# Nanobody substitutions against a PqqD family protein

The target is a PqqD family protein from a Calditrichota bacterium.

Target sequence: MHYNLDRLKNFVISDTGFIFDPSTGEILNTNEVGCDILRCLQEGITDIDDIKQRILEKYDVDERTADKDIREFIPVLINLGLISMEDS

Starting nanobody, numbered sequentially rather than by an antibody scheme: QVQLQESGGGLVQAGGSLRLSCAASGSLSLFDYPDWDRQAPGKQRELVATISSGGSTEYADSVKGRFTISRDNAKNTVYLQMNSLKPEDTAVYYCNAEIVVGRGNYLEYWGQGTQVTVSS

Predicted structure:
Amino acid sequence: MHYNLDRLKNFVISDTGFIFDPSTGEILNTNEVGCDILRCLQEGITDIDDIKQRILEKYDVDERTADKDIREFIPVLINLGLISMEDS
Amino acid sequence: QVQLQESGGGLVQAGGSLRLSCAASGSLSLFDYPDWDRQAPGKQRELVATISSGGSTEYADSVKGRFTISRDNAKNTVYLQMNSLKPEDTAVYYCNAEIVVGRGNYLEYWGQGTQVTVSS
Repeated sequence: MHYNLDRLKNFVISDTGFIFDPSTGEILNTNEVGCDILRCLQEGITDIDDIKQRILEKYDVDERTADKDIREFIPVLINLGLISMEDS
Repeated sequence: QVQLQESGGGLVQAGGSLRLSCAASGSLSLFDYPDWDRQAPGKQRELVATISSGGSTEYADSVKGRFTISRDNAKNTVYLQMNSLKPEDTAVYYCNAEIVVGRGNYLEYWGQGTQVTVSS
């Protein structure tokens, strides 16, 4: 699965969960886990196992919980148009 | 993309009325219920009013009986009717939309806010 990440590339993501998209002027907020998922994607890390390892290193959650959180978050980002699927 | 735009703020005498509007564009129909929040200078942001998909409303105790939230789904717009305004209602009013993503994760879109100033 390939994603177009161009929009996220320019997001300003604060330490407190504040997010600004300068291309659209949209202002968002999310929790700490959401921020770390977005930062992974911003760095080009799209493999769910790689994102999961980042989450497990930082948070006291089990592996199944981290996996579910990521798998639920990605489709929401696609539905909102923050990332998109590429046809390779 | 999703954008929330507040309008209708201004300067009003105590006892007066204002009607705030929050116009939504883009994919906002995917969100749960829009909320109205406010933030006075030097204070924390507080929830003012919510409306459910079934039309049930909830209000902060400080505004009950004076403020009414409503929506027009055809226009993707949420309104806050503010009556019997008091100087204590002076704040920036925000419209917010939230998507809950699983357990404790969320995305929240913020409007830029509209200033309401109530003079004594």

All structures and binding effects here are computed predictions, not measurements.

## G104→H

Checked in silico, G104→H looks like an upgrade. In the binder's CDR3 loop, G104 only grazes target N31. Histidine supplies a side chain that rests against target D69 and hydrogen-bonds to it, which probably explains the gain. This variant becomes the running best.

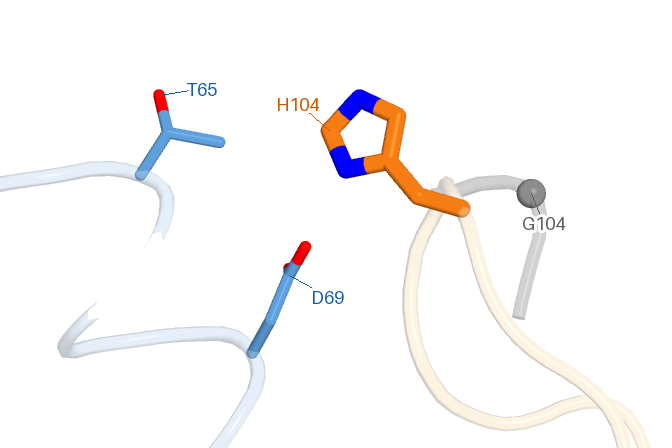
G104→H near target T65 and D69, with the old residue gray, the new one orange and target residues blue. Dashes in these pictures mark polar contacts in a single prediction; the text follows the consensus of the predictions, so the two can differ.

## L107→V

L107→V in CDR3 is expected to lower affinity. Valine keeps leucine's contact with target F73 and adds target L80, while binder H104 stops packing against target D69. These contacts do not clearly explain the loss. Leucine stays.

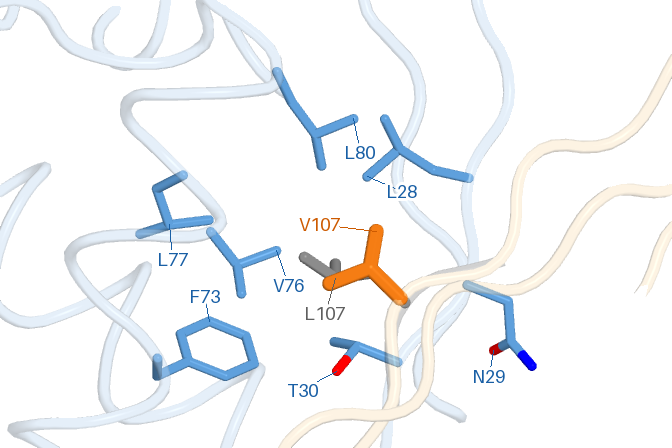
L107→V among target L28, F73, V76 and L80.

## L30→S + F31→V + H104→N + Y106→S

This variant is predicted to be strongly affinity-lowering. CDR1 positions 30 and 31 have little contact to lose, and N104 still hydrogen-bonds to target D69. S106, however, gives up tyrosine's packing along target N29, T30 and N31. That is a plausible cost, though no substitution is isolated here.

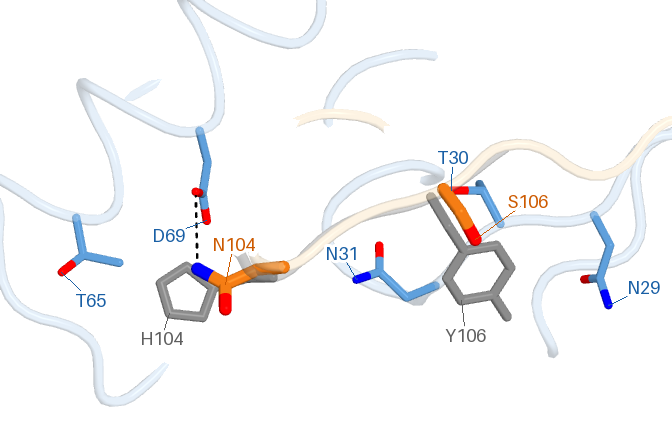
Y106→S and H104→N with target N29, T30, N31 and D69.

## L30→I + R103→K + L107→T + Y109→I

Relative to the running best, this combination sharply reduces predicted binding. Beforehand, binder L107 touches target F73, and binder Y109 lies against target E26, L28 and L80. Smaller side chains may cover that largely hydrophobic surface poorly, but the variant cannot be placed reliably, so its contacts are unknown.

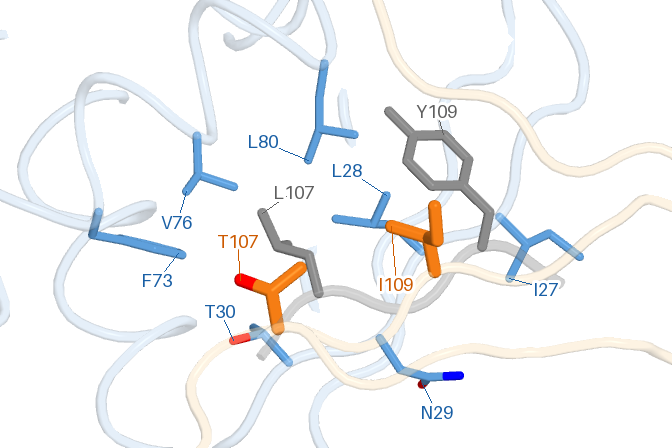
L107→T and Y109→I with target L28, F73 and L80.

## H104→Y

In the model, H104→Y looks like a downgrade. Tyrosine leans on target T65 and uses its backbone to bond with target N31 and D69, but histidine's side-chain hydrogen bond to D69 is gone. The smaller polar ring seems better suited to that carboxylate.

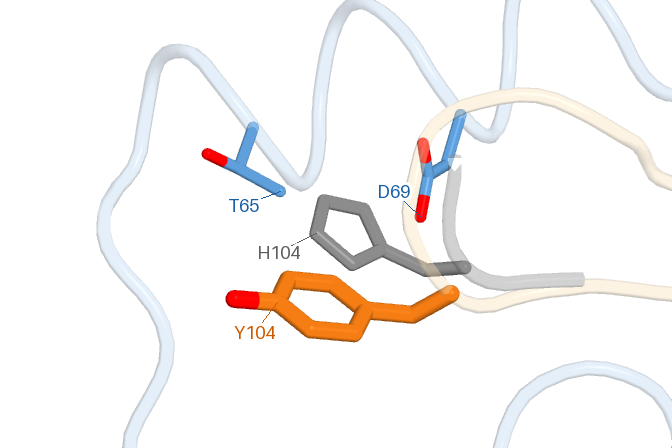
H104→Y beside target T65 and D69.

## G54→D

G54→D in CDR2 is expected to leave affinity intact. Neither residue makes lasting contact with the target, so the added charge presumably has nothing to act on. The substitution is not kept.

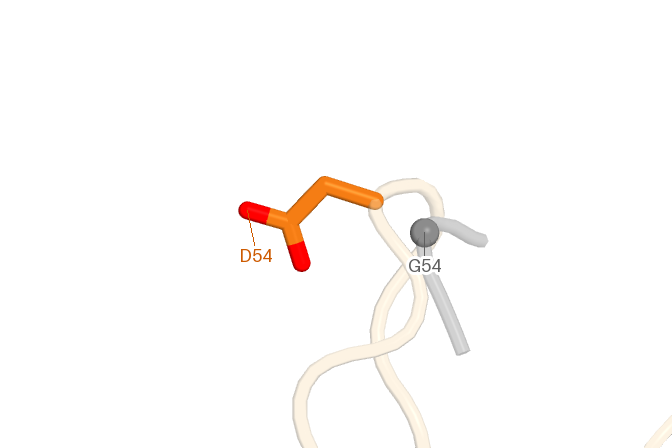
G54→D, with no target residue near enough to draw.

## H104→P + N105→M + Y106→F + Y109→G

The prediction classes this variant as strongly affinity-lowering, and gives no dependable bound structure. The substitutions remove the side-chain groups with which binder H104, N105 and Y106 hydrogen-bond to target D69, N31 and N29. They also delete the binder's Y109 ring. Any of these losses could contribute.

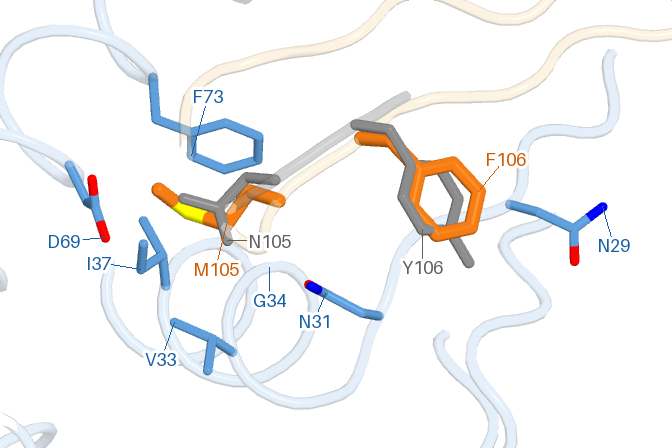
N105→M and Y106→F with target N29, N31, D69 and F73.

## V101→I + R103→I + L107→I + Y109→W

What this set does to computed binding is reduce it greatly. In the running best, binder V101 and L107 sit against the target helix bearing F73, and binder Y109 reaches target L28 and L80. Larger or differently branched side chains may fit badly, but the new complex is too uncertain to tell.

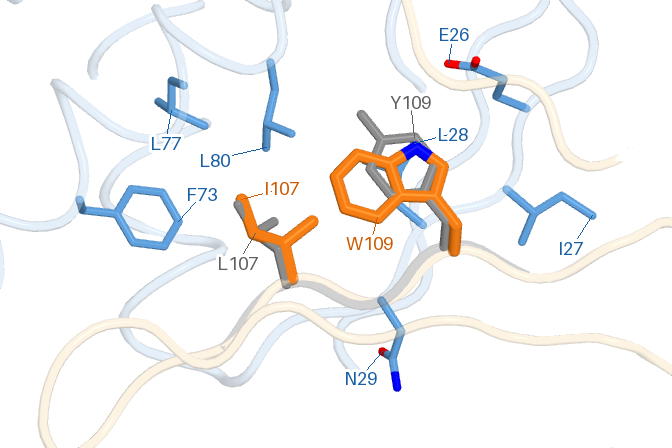
L107→I and Y109→W with target E26, L28, F73 and L80.

## P34→L + V101→A + N105→L + L107→V

Tested computationally, this combination looks like a large upgrade. Binder N105 hydrogen-bonds to target N31 and D69, whereas leucine settles against target V33, I37, D69 and F73. This suggests a mostly hydrophobic pocket that asparagine leaves underused.

Binder A101 keeps target E72 and F73 but lets go of V76. Binder V107 spans target L28, F73 and L80, and CDR1 position 34 stays off the interface. L107→V is unfavorable when made alone, so either its effect depends on its neighbors or the other changes outweigh it. All four substitutions enter the running best.

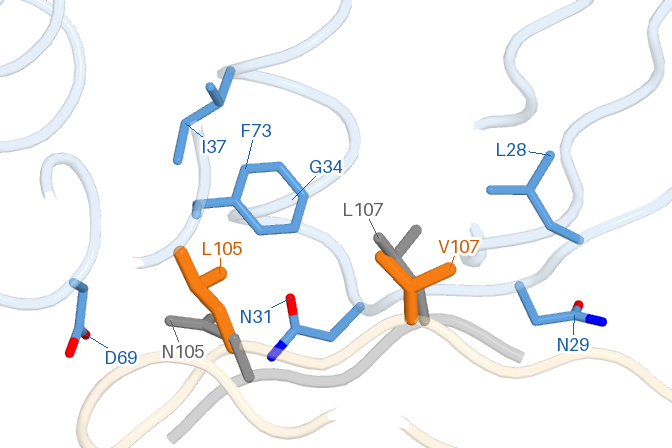
N105→L and L107→V with target L28, I37, D69 and F73.

## E98→R

E98→R is expected to leave affinity about where it is. Although it belongs to CDR3, position 98 holds no stable target contact with either charge, which probably explains the tolerance. E98 stays.

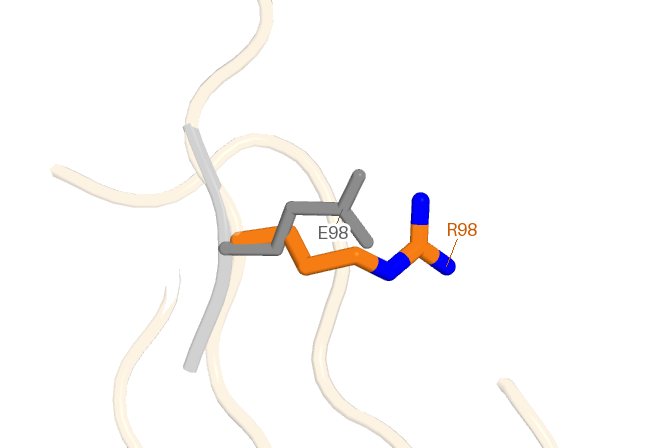
E98→R, with no target residue within drawing range.

## Y106→V

Y106→V is modelled as strongly affinity-lowering. Tyrosine lies across target T30 and N31, and its hydroxyl bonds to the T30 backbone. Valine retains only a bond from its own backbone to T30, and seems too short to do more. Its neighbors suffer too: binder L105 loses target I37, and binder V107 loses target L80.

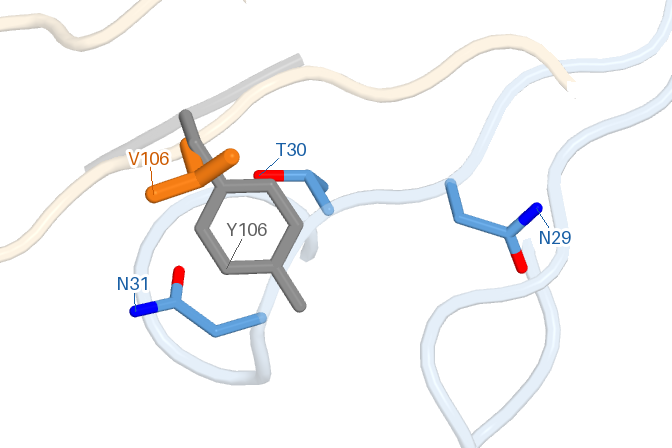
Y106→V beside target N29, T30 and N31.

## L105→F

Against the running best, L105→F greatly reduces predicted binding. Phenylalanine keeps all of leucine's partners and adds target I70, so the contacts alone do not explain the drop. The rigid ring may be too bulky to sit comfortably in the pocket.

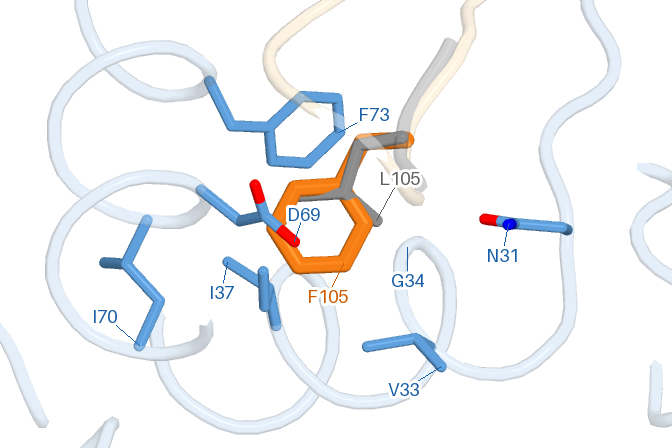
L105→F among target V33, I37, D69, I70 and F73.

## Y109→I

In silico, Y109→I looks like a step down. Isoleucine still touches target L28 and L80, but loses tyrosine's hydrogen bond to target E26 and its packing against E26 and I27. Binder framework residues V2 and Q3 also lose their bonds to the target. Tyrosine appears useful because it serves both the hydrophobic patch and its polar edge.

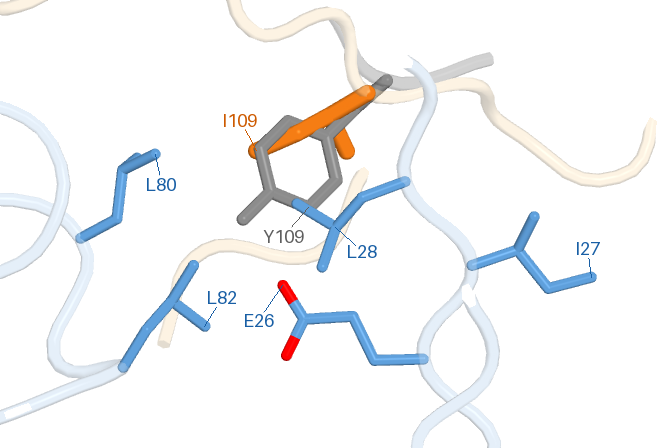
Y109→I with target E26, I27, L28 and L80.

## F31→M + I99→G + G102→P + L105→F

Together, these substitutions are expected to lower affinity severely, and no trustworthy binding geometry emerges. Glycine removes the binder's I99 side chain from target V76 and L80. Proline may distort position 102, whose backbone bonds to target E72, and L105→F is already unfavorable alone.

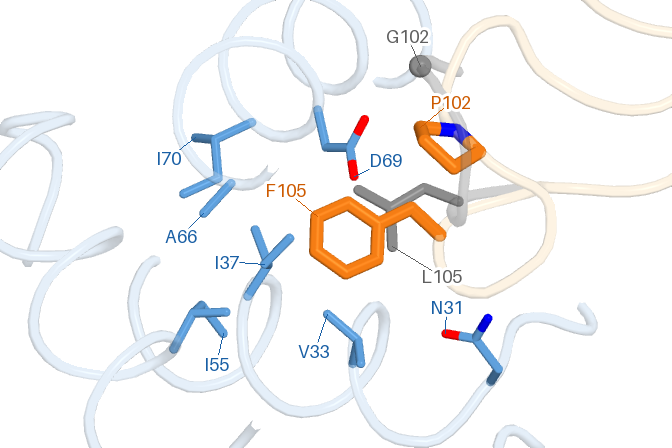
L105→F and G102→P with target V33, I37, D69 and I70.

## I99→V + G102→K + Y106→L + V107→Y

This variant is computed to be strongly affinity-lowering. It removes the binder's Y106 ring from target T30 and N31, and puts a large ring where binder V107 meets target L28, F73 and L80. Lost packing and crowding are both possible, but its placement is too uncertain to judge.

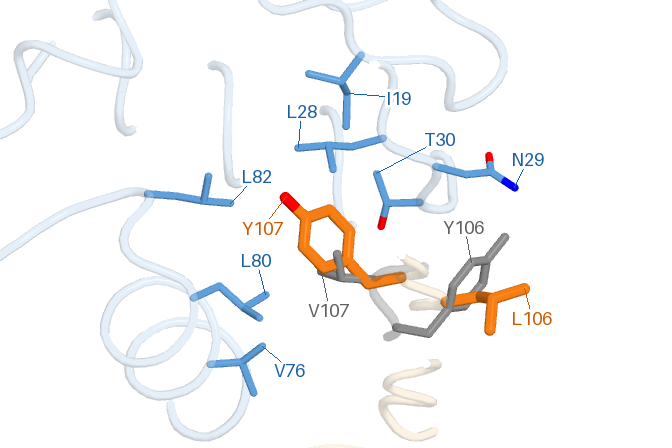
V107→Y and Y106→L with target L28, N29, T30 and L80.

## L105→N

What L105→N does to modelled binding is cut it sharply. The restored asparagine hydrogen-bonds to target N31 and still touches F73, but gives up target V33, I37 and D69. This reversal isolates leucine's value in the running best: filling the pocket appears to be worth more than the polar bond.

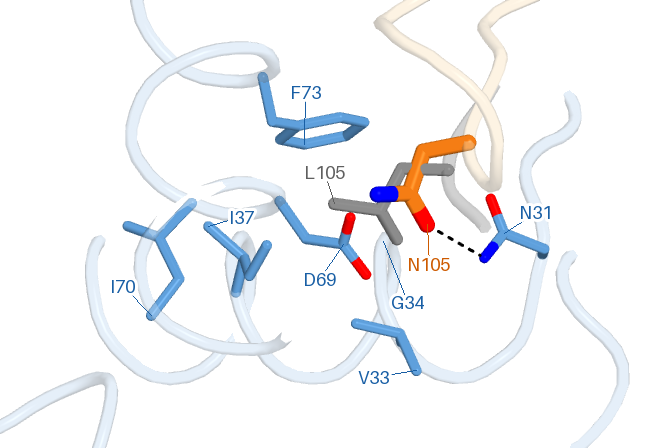
L105→N among target N31, V33, I37 and F73.

## F31→L + H104→F + V107→F + Y109→W

Checked by computation, this set looks like a major downgrade. Binder F107 reaches additional target residues, T30, V76 and L77, and binder W109 keeps the bond to target E26. However, F104 lacks histidine's bond to target D69, L31 leaves target L80, and binder V2 and Q3 lose their hydrogen bonds. Wider contact at one position does not ensure a better fit overall.

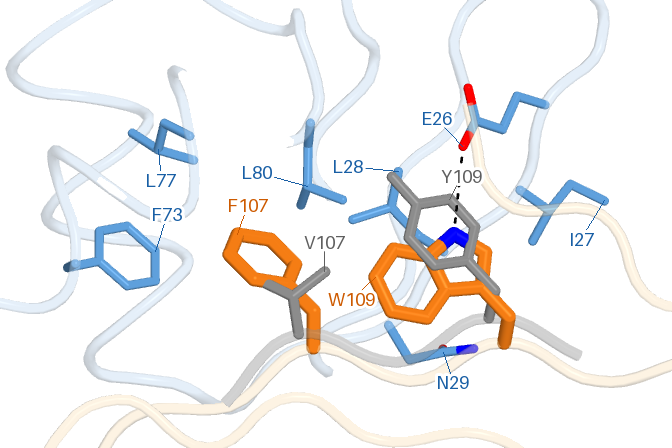
V107→F and Y109→W with target E26, L28, F73, L77 and L80.

## I99→L + R103→Y + L105→A + Y109→F

These substitutions are expected to weaken affinity greatly. Binder L99 keeps isoleucine's partners, and Y103 adds contact with target K68. A105, though, reaches only target F73, and F109 has no hydroxyl for target E26. Both losses echo the single substitutions at those positions, but their shares cannot be separated.

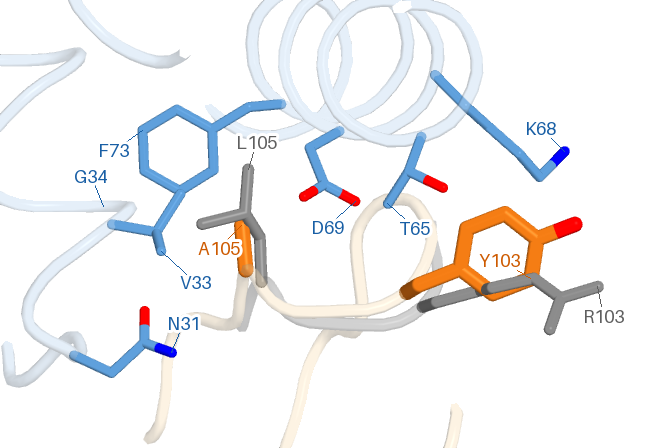
L105→A and R103→Y with target V33, T65, K68, D69 and F73.

## Y106→W

Y106→W is predicted to be strongly affinity-lowering. Tryptophan still covers target T30 and N31 and adds N29, but lacks tyrosine's side-chain bond to the T30 backbone. Valine loses that bond too, which suggests that the well-placed hydroxyl matters and that aromatic bulk alone cannot replace it.

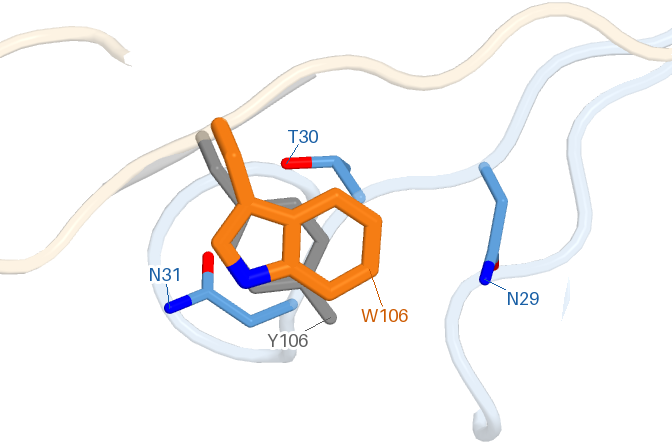
Y106→W beside target N29, T30 and N31.

## What the predictions favor

The best design overall carries P34→L + V101→A + G104→H + N105→L + L107→V. It is predicted to bind far better than the starting nanobody, with moderate confidence in the modelled interface.

Final sequence: QVQLQESGGGLVQAGGSLRLSCAASGSLSLFDYLDWDRQAPGKQRELVATISSGGSTEYADSVKGRFTISRDNAKNTVYLQMNSLKPEDTAVYYCNAEIVAGRHLYVEYWGQGTQVTVSS

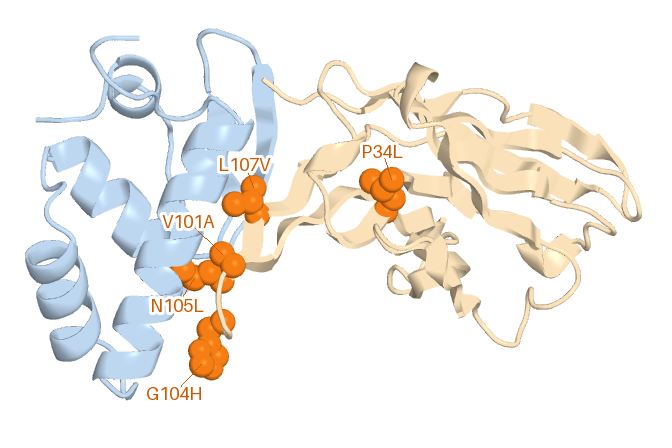
The final complex, with the target pale blue, the binder pale orange and side chains that differ from the start as orange spheres.

CDR3 carries most of the interface. The predictions favor leucine at binder position 105, a medium-sized hydrophobic side chain for the pocket lined by target V33, I37 and F73. They favor histidine at 104 to bond with target D69. At 106 and 109 they favor tyrosine, which combines packing with hydrogen bonds to target T30 and E26, respectively.

Aliphatic binder residues I99, A101 and V107 cover the target surface around L28, F73, V76 and L80, although no variant shows a separate benefit for A101, V107 or the noncontacting L34. The backbone of binder E108 pairs with that of target N29.

The predictions argue against asparagine or phenylalanine at binder position 105, tyrosine at 104, and replacing Y106 or Y109. Combinations that disturb these positions together fare poorly, while charge changes at 54 and 98, away from the contact surface, bring no expected gain.